Nanobody variants against the toxin RelE

The target was the addiction module toxin RelE from Pseudomonadota.

Target sequence: MSPWHVTLLPAAEAELLRIPNDMQARFVHICELLESFGPHNVGLPHIRHLKDKLWEIRITGRDGIARAIYVASGEKTLTIPHVFIKKTQKTPQKNMAIAQKRLQSLHHG

Starting nanobody, numbered sequentially along the chain: QLQLVESGGGLVQAGGSMRLSCAASRNSRNYIRGWHRQAPGKQRELVAKITFGIPAYADSVKGRFTISRDNTKNTVYLQMNSLKVEDTAVYYCAAAAVAASSPYWGQGTQVTVSS

A model of the two together, with the target as the first chain:
Amino acid sequence: MSPWHVTLLPAAEAELLRIPNDMQARFVHICELLESFGPHNVGLPHIRHLKDKLWEIRITGRDGIARAIYVASGEKTLTIPHVFIKKTQKTPQKNMAIAQKRLQSLHHG
Amino acid sequence: QLQLVESGGGLVQAGGSMRLSCAASRNSRNYIRGWHRQAPGKQRELVAKITFGIPAYADSVKGRFTISRDNTKNTVYLQMNSLKVEDTAVYYCAAAAVAASSPYWGQGTQVTVSS
Repeated sequence: MSPWHVTLLPAAEAELLRIPNDMQARFVHICELLESFGPHNVGLPHIRHLKDKLWEIRITGRDGIARAIYVASGEKTLTIPHVFIKKTQKTPQKNMAIAQKRLQSLHHG
Repeated sequence: QLQLVESGGGLVQAGGSMRLSCAASRNSRNYIRGWHRQAPGKQRELVAKITFGIPAYADSVKGRFTISRDNTKNTVYLQMNSLKVEDTAVYYCAAAAVAASSPYWGQGTQVTVSS
């Protein structure tokens, strides 16, 4: 039985380290769920579909909400190109564009 | 197959400092990297881990030990300050997926703290 893998691009790791510590801990917990059970078994309220292959992880903290955008990238791997603080209920178009641009520049194997 | 190689262990006086290194044979950025230790007659215990750059520590070492990593070298470090005789153990580095599974282990490096 192969577990899922969660991976962050370097830019996304840098963004993660800049959000509040309580949100960082919650992000790690959600990643544990994703790796243990797979994205289809985790579901709402932790993840939701955005557009095309893009999904997001919801990270609720004491002073706000952060989001991590992800895609499935083949061999049971979830790739996170972008982490940001959400200021509205909608995920802004610019954050999806940032995520898509970072994914295109990977030239992943 | 991921291979882990520890270095930096040895003999040190109480109150001293030592830095351990753990090099991985290939990109291991997506793994939880960590340090465990085993003193004679005791069970192996977690000392420190780093997940996506986020450190966590056992209570017995908080404030004295620091875990860090250098992804360009696939290497994780354990900086050990204010060492106590009770820190004497074989230190093992580990790499595992975020979810529980069998980790990859290094060979271990002896750290001996003399009074």

All structures and outcomes here came from a structure prediction model, and real binding may differ.

The first candidate, R29A in the binder's CDR1 loop, underperformed the starting design in silico. The swap cut a long, positive side chain to a methyl group. Neither version was placed reliably on RelE, so contacts could not explain the result, and the start remained the working design.

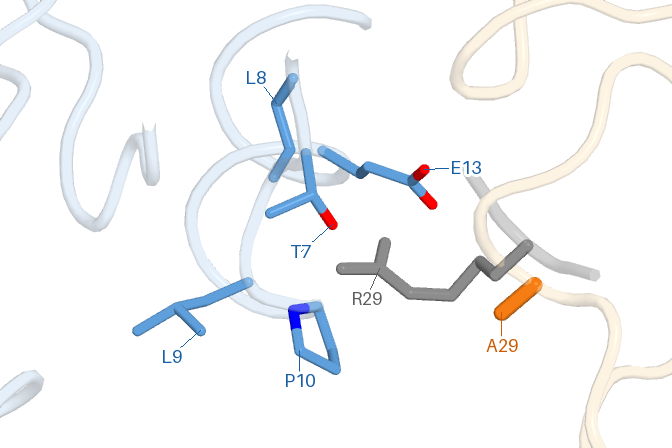
R29A, with the old side chain in gray, the new one in orange and target residues Thr7 to Pro10 and Glu13 in blue. Throughout, dashed lines are the polar contacts of just the one model drawn; the text follows the consensus of the predictions, so the two can differ.

I54Y, in CDR2, also underperformed. Exchanging a branched hydrophobic side chain for a larger aromatic one left the binder's placement uncertain.

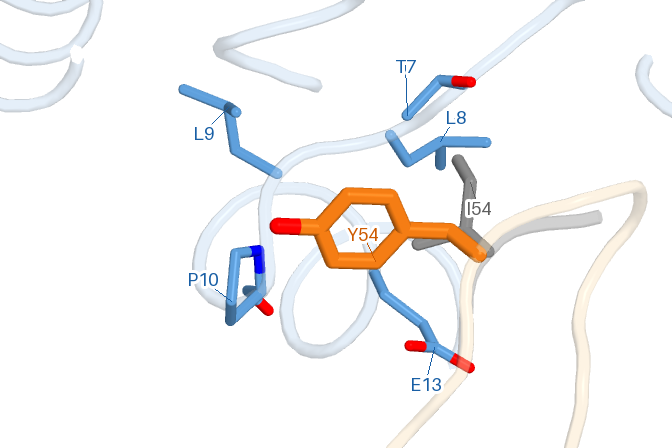
I54Y with target Thr7 to Pro10 and Glu13, the old binder overlaid on the new pose.

With R29E, the candidate underperformed the working design. Reversing the charge at this CDR1 position yielded no dependable interface to interpret.

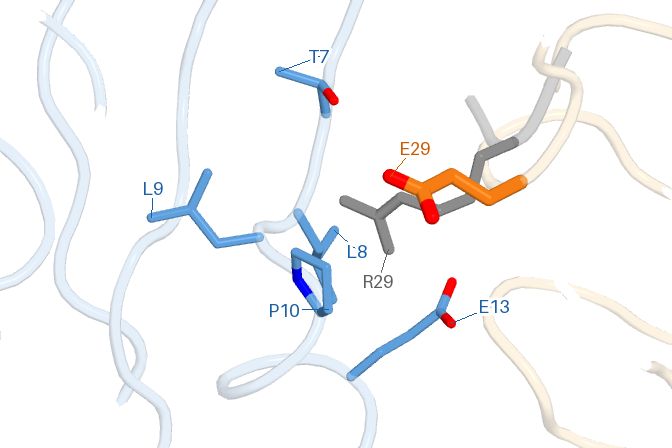
R29E with target Thr7 to Pro10 and Glu13.

Pairing R29H in CDR1 with F52V in CDR2 underperformed in silico. Both side chains became smaller, and the binding site stayed unresolved.

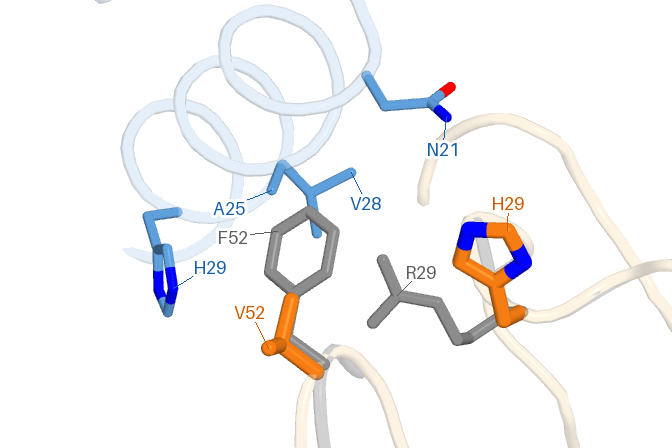
R29H and F52V with target Asn21, Ala25, Val28 and His29, the old binder overlaid on the new pose.

R29K with I54Q likewise underperformed. The pair kept the positive charge in CDR1 and made the CDR2 position polar, without settling the binder on a site.

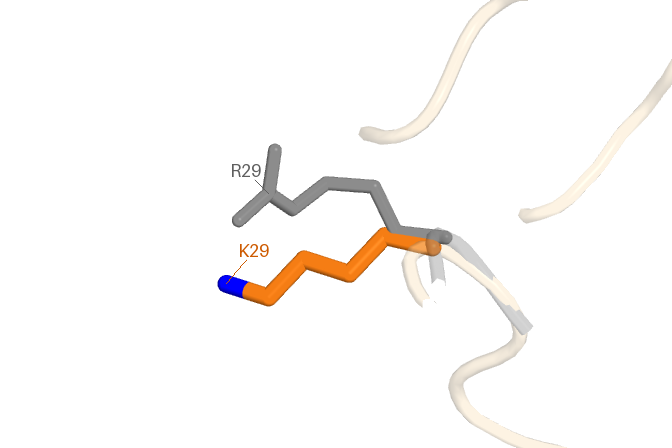
R29K in overlaid binders, with no target residue near enough to draw.

The candidate carrying I54T in CDR2 and A97S in CDR3 underperformed as well. Two small hydroxyl side chains brought no trustworthy pose, and the starting sequence was retained.

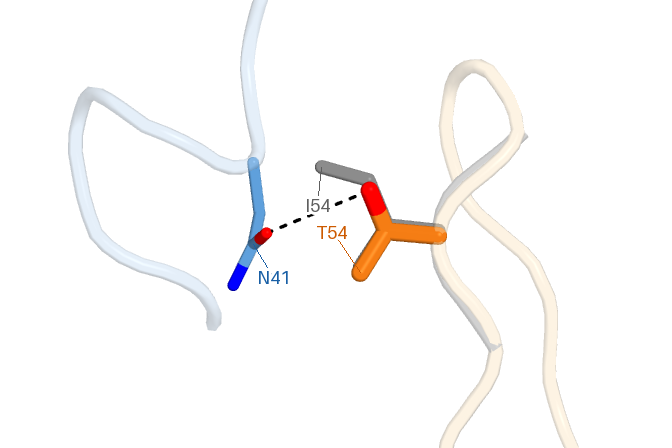
I54T with target Asn41, the old binder overlaid on the new pose.

T51R, in CDR2, outperformed the start by a wide margin in silico and became the working design. With Thr51 the binder had no reliable placement, whereas Arg51 formed a salt bridge with target Glu35 in a defined pose. Arginine's length and positive charge probably supplied an anchor that the short, neutral threonine could not.

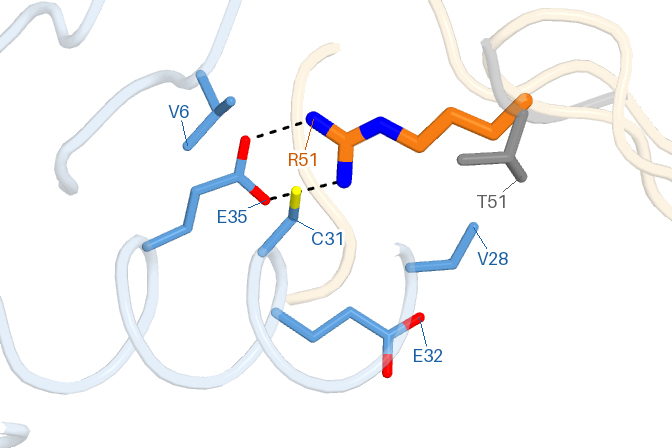
T51R with target Val6, Val28, Cys31, Glu32 and Glu35.

R51G combined with F52D greatly underperformed the new working design. Binder Arg51 had paired with target Glu35, while its neighbor Phe52 had rested against target Leu8, Leu16, Phe27 and Cys31. After the swaps, the pose became uncertain. Glycine could not form the salt bridge, and aspartate was probably ill suited to a hydrophobic patch, but the two effects were not separated.

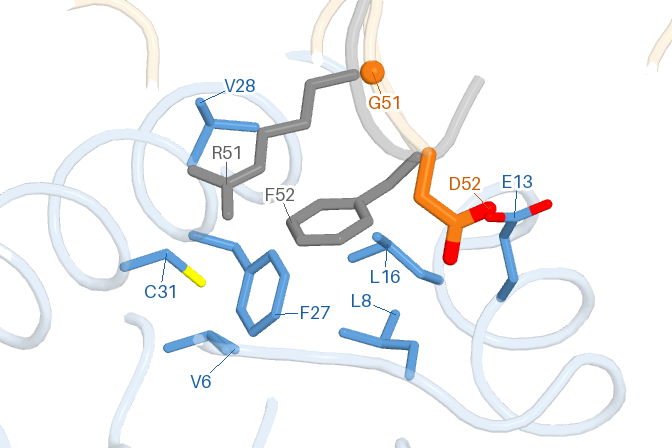
R51G and F52D overlaid on the earlier pose, with target residues including Leu8, Leu16, Phe27 and Cys31.

F52R alone also underperformed heavily. The phenyl ring's packing on that patch gave way to an unresolved placement, even with binder Arg51 intact. This suggested that the salt bridge needed hydrophobic support and that burying a charge at position 52 was costly.

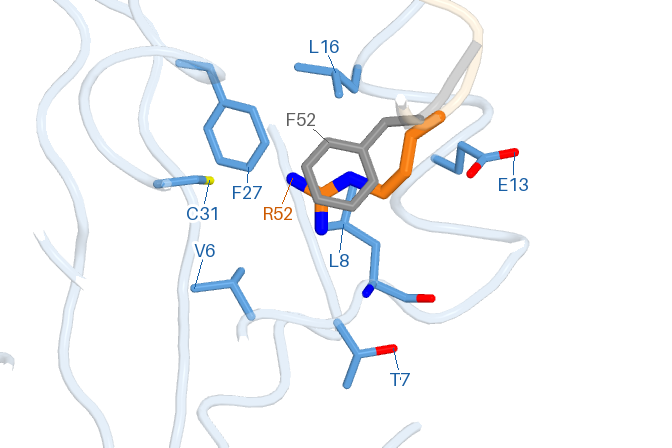
F52R overlaid on the earlier pose, with target residues including Val6, Leu8, Leu16 and Phe27.

In CDR3, P103Y underperformed in silico and was dropped. Neither proline nor tyrosine touched the target consistently, and binder Ala99 gained packing against target His5, so the contacts did not explain the decline.

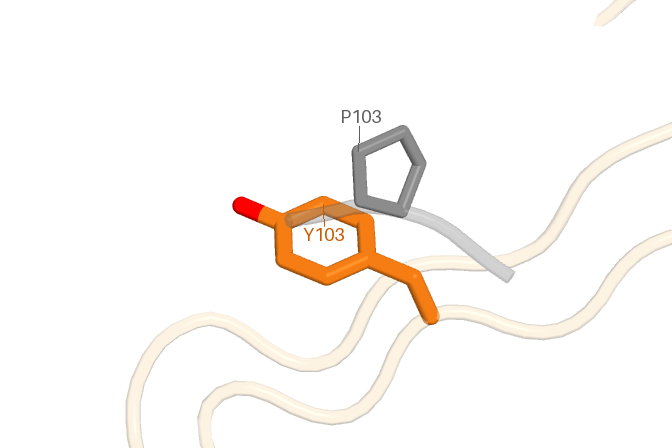
P103Y, with no target residue near enough to draw.

Together, S28T in CDR1 and I54V in CDR2 outperformed the working design, and both were carried forward. Binder position 28 made no persistent contact before or after. Val54, one carbon smaller than isoleucine, kept the packing against target Leu16, Gln24 and Val28, while binder Phe52 exchanged target Leu16 for Val6. CDR2 may have seated more comfortably, although neither swap could be credited alone.

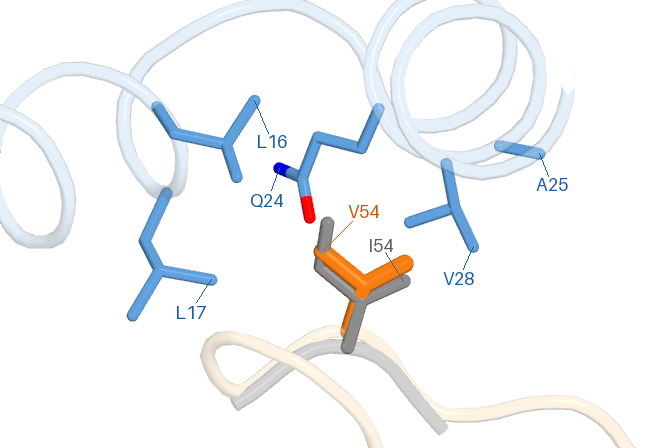
I54V with target Leu16, Leu17, Gln24, Ala25 and Val28.

The candidate with F52L and A97Q underperformed by a large margin. Binder Phe52 had contacted target Val6, Leu8, Phe27 and Cys31, but leucine reached only Leu8 and Leu16. Binder Ala97 had made a backbone hydrogen bond to target His5, which glutamine merely grazed. In CDR1, Arg29 lost its hydrogen bond to the backbone of target Leu8, and Asn30 lost its packing against target Thr7. Hydrophobicity alone may have been insufficient at position 52, though A97Q could also have contributed.

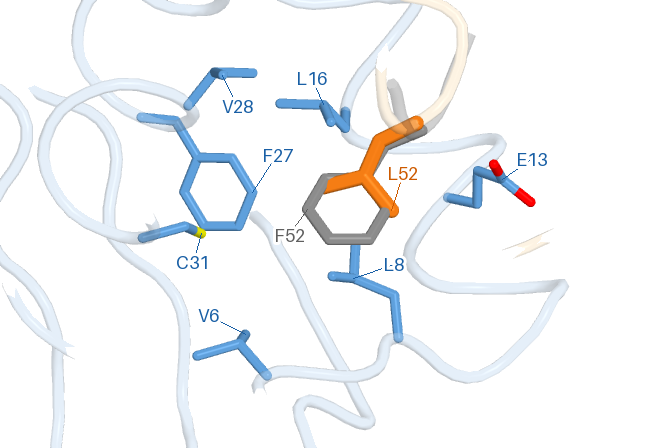
F52L with target residues including Val6, Leu8, Leu16, Phe27 and Cys31.

R29H with V98Y roughly matched the working design in silico and was not adopted. Binder Arg29 had hydrogen-bonded to the target's Leu8 backbone, lain against Pro10 and formed a salt bridge with Glu13. Histidine reached only Glu13, through packing and a hydrogen bond. In CDR3, Tyr98 covered target Pro3, His5 and Glu35, as valine had. Binder Ala99 gained a backbone hydrogen bond to target Glu35, while Phe52 lost target Val6 and Ala97 lost its bond to target His5. Gains and losses may have offset each other.

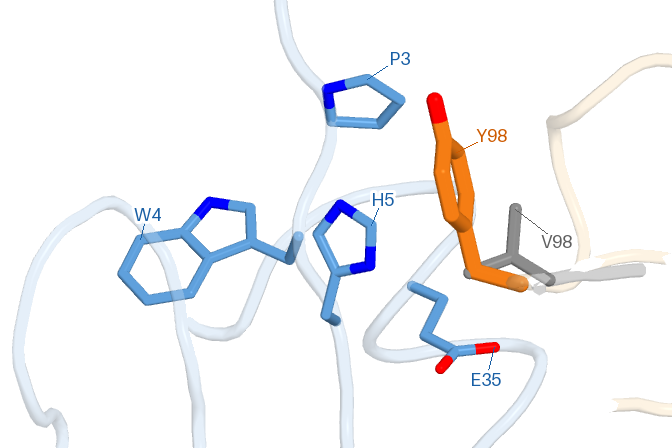
V98Y with target Pro3, Trp4, His5 and Glu35.

Combining F52R with V98H gave a candidate that greatly underperformed. Binder Phe52 had occupied the hydrophobic patch and Val98 had lain against target Pro3, His5 and Glu35, but the variant could not be placed with confidence. Because F52R alone had done the same earlier, it was probably sufficient here, leaving the effect of V98H unknown.

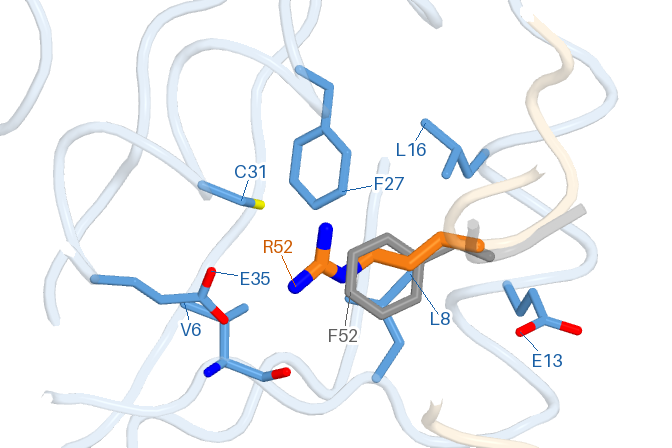
F52R overlaid on the earlier pose, with target residues including Val6, Leu8, Phe27 and Cys31.

On its own, F52H underperformed severely in silico. The pose shifted, and binder His52 hydrogen-bonded to target Glu32 instead of packing against Val6, Leu8, Phe27 and Cys31. Binder Ala97 also lost its backbone bond to target His5. An aromatic ring was apparently not enough, since the smaller, polar histidine was a poor match for this nonpolar surface.

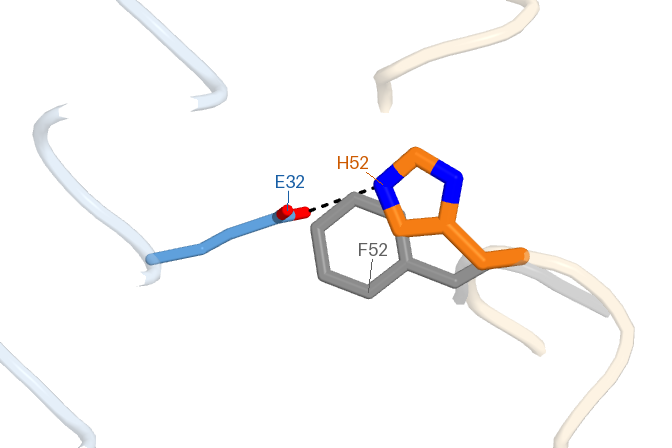
F52H with target Glu32, the old binder overlaid on the new pose.

The CDR3 swaps A97E and V98S outperformed the working design in silico, and both were kept. Where alanine had offered a backbone hydrogen bond, Glu97 both hydrogen-bonded to and packed against target His5. Ser98 gave up valine's contact with target Pro3, stayed against His5 and Glu35, and added a hydrogen bond to the Trp4 backbone. Binder Ala99 gained a backbone bond to target Glu35, while Phe52 lost contact with target Cys31. Polar side chains appeared to suit this part of the site, although their individual contributions were not isolated.

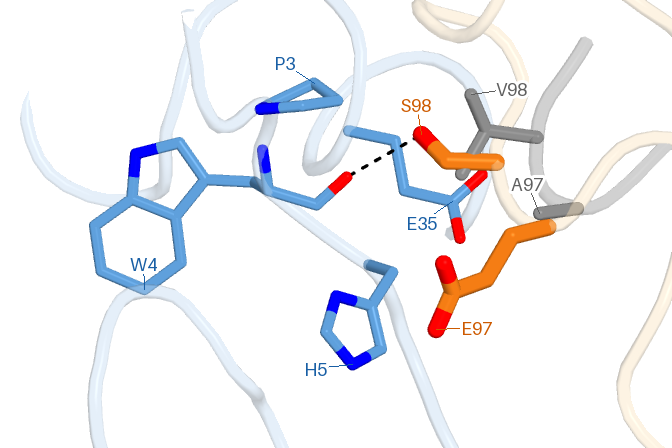
A97E and V98S with target Pro3, Trp4, His5 and Glu35.

The best design overall carried S28T, T51R, I54V, A97E and V98S. It far outperformed the start in silico and had a confidently predicted interface.

Final sequence: QLQLVESGGGLVQAGGSMRLSCAASRNTRNYIRGWHRQAPGKQRELVAKIRFGVPAYADSVKGRFTISRDNTKNTVYLQMNSLKVEDTAVYYCAAAESAASSPYWGQGTQVTVSS

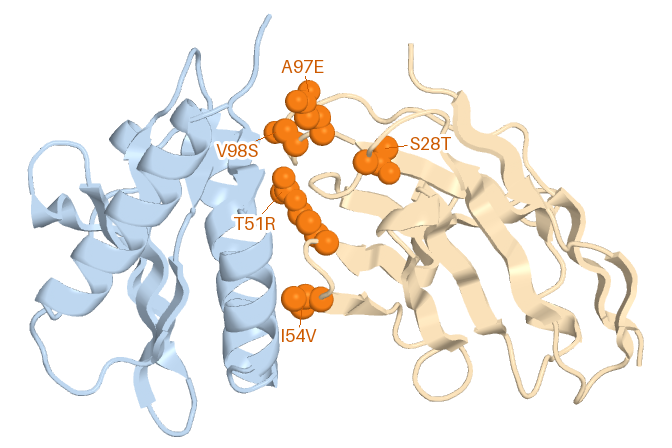
The final complex, with RelE in pale blue, the binder in pale orange and side chains that differ from the start as orange spheres.

The predictions favored a binder built around CDR2, with a long, positive side chain at position 51 and a large, nonpolar ring at 52. In the final design, Arg51 paired with target Glu35 and hydrogen-bonded to the Val6 backbone, while Phe52 lay against target Val6, Leu8 and Phe27. A compact hydrophobic residue, Val54, covered target Leu16, Gln24 and Val28.

Around this core, positive binder residues met the target's acidic ones: Lys49 paired with Glu32, and both Arg29 and framework Arg69 with Glu13. Binder Arg29 and Asn30 also hydrogen-bonded to the backbone of target Leu8, although histidine at 29 was tolerated alongside V98Y. In CDR3, the predictions preferred the polar pair Glu97 and Ser98 at target Trp4 and His5, with Ala99 beside target Glu32 and Glu35. They disfavored threonine at binder position 51, tyrosine in place of Pro103 and, most consistently, a charged or polar replacement for Phe52.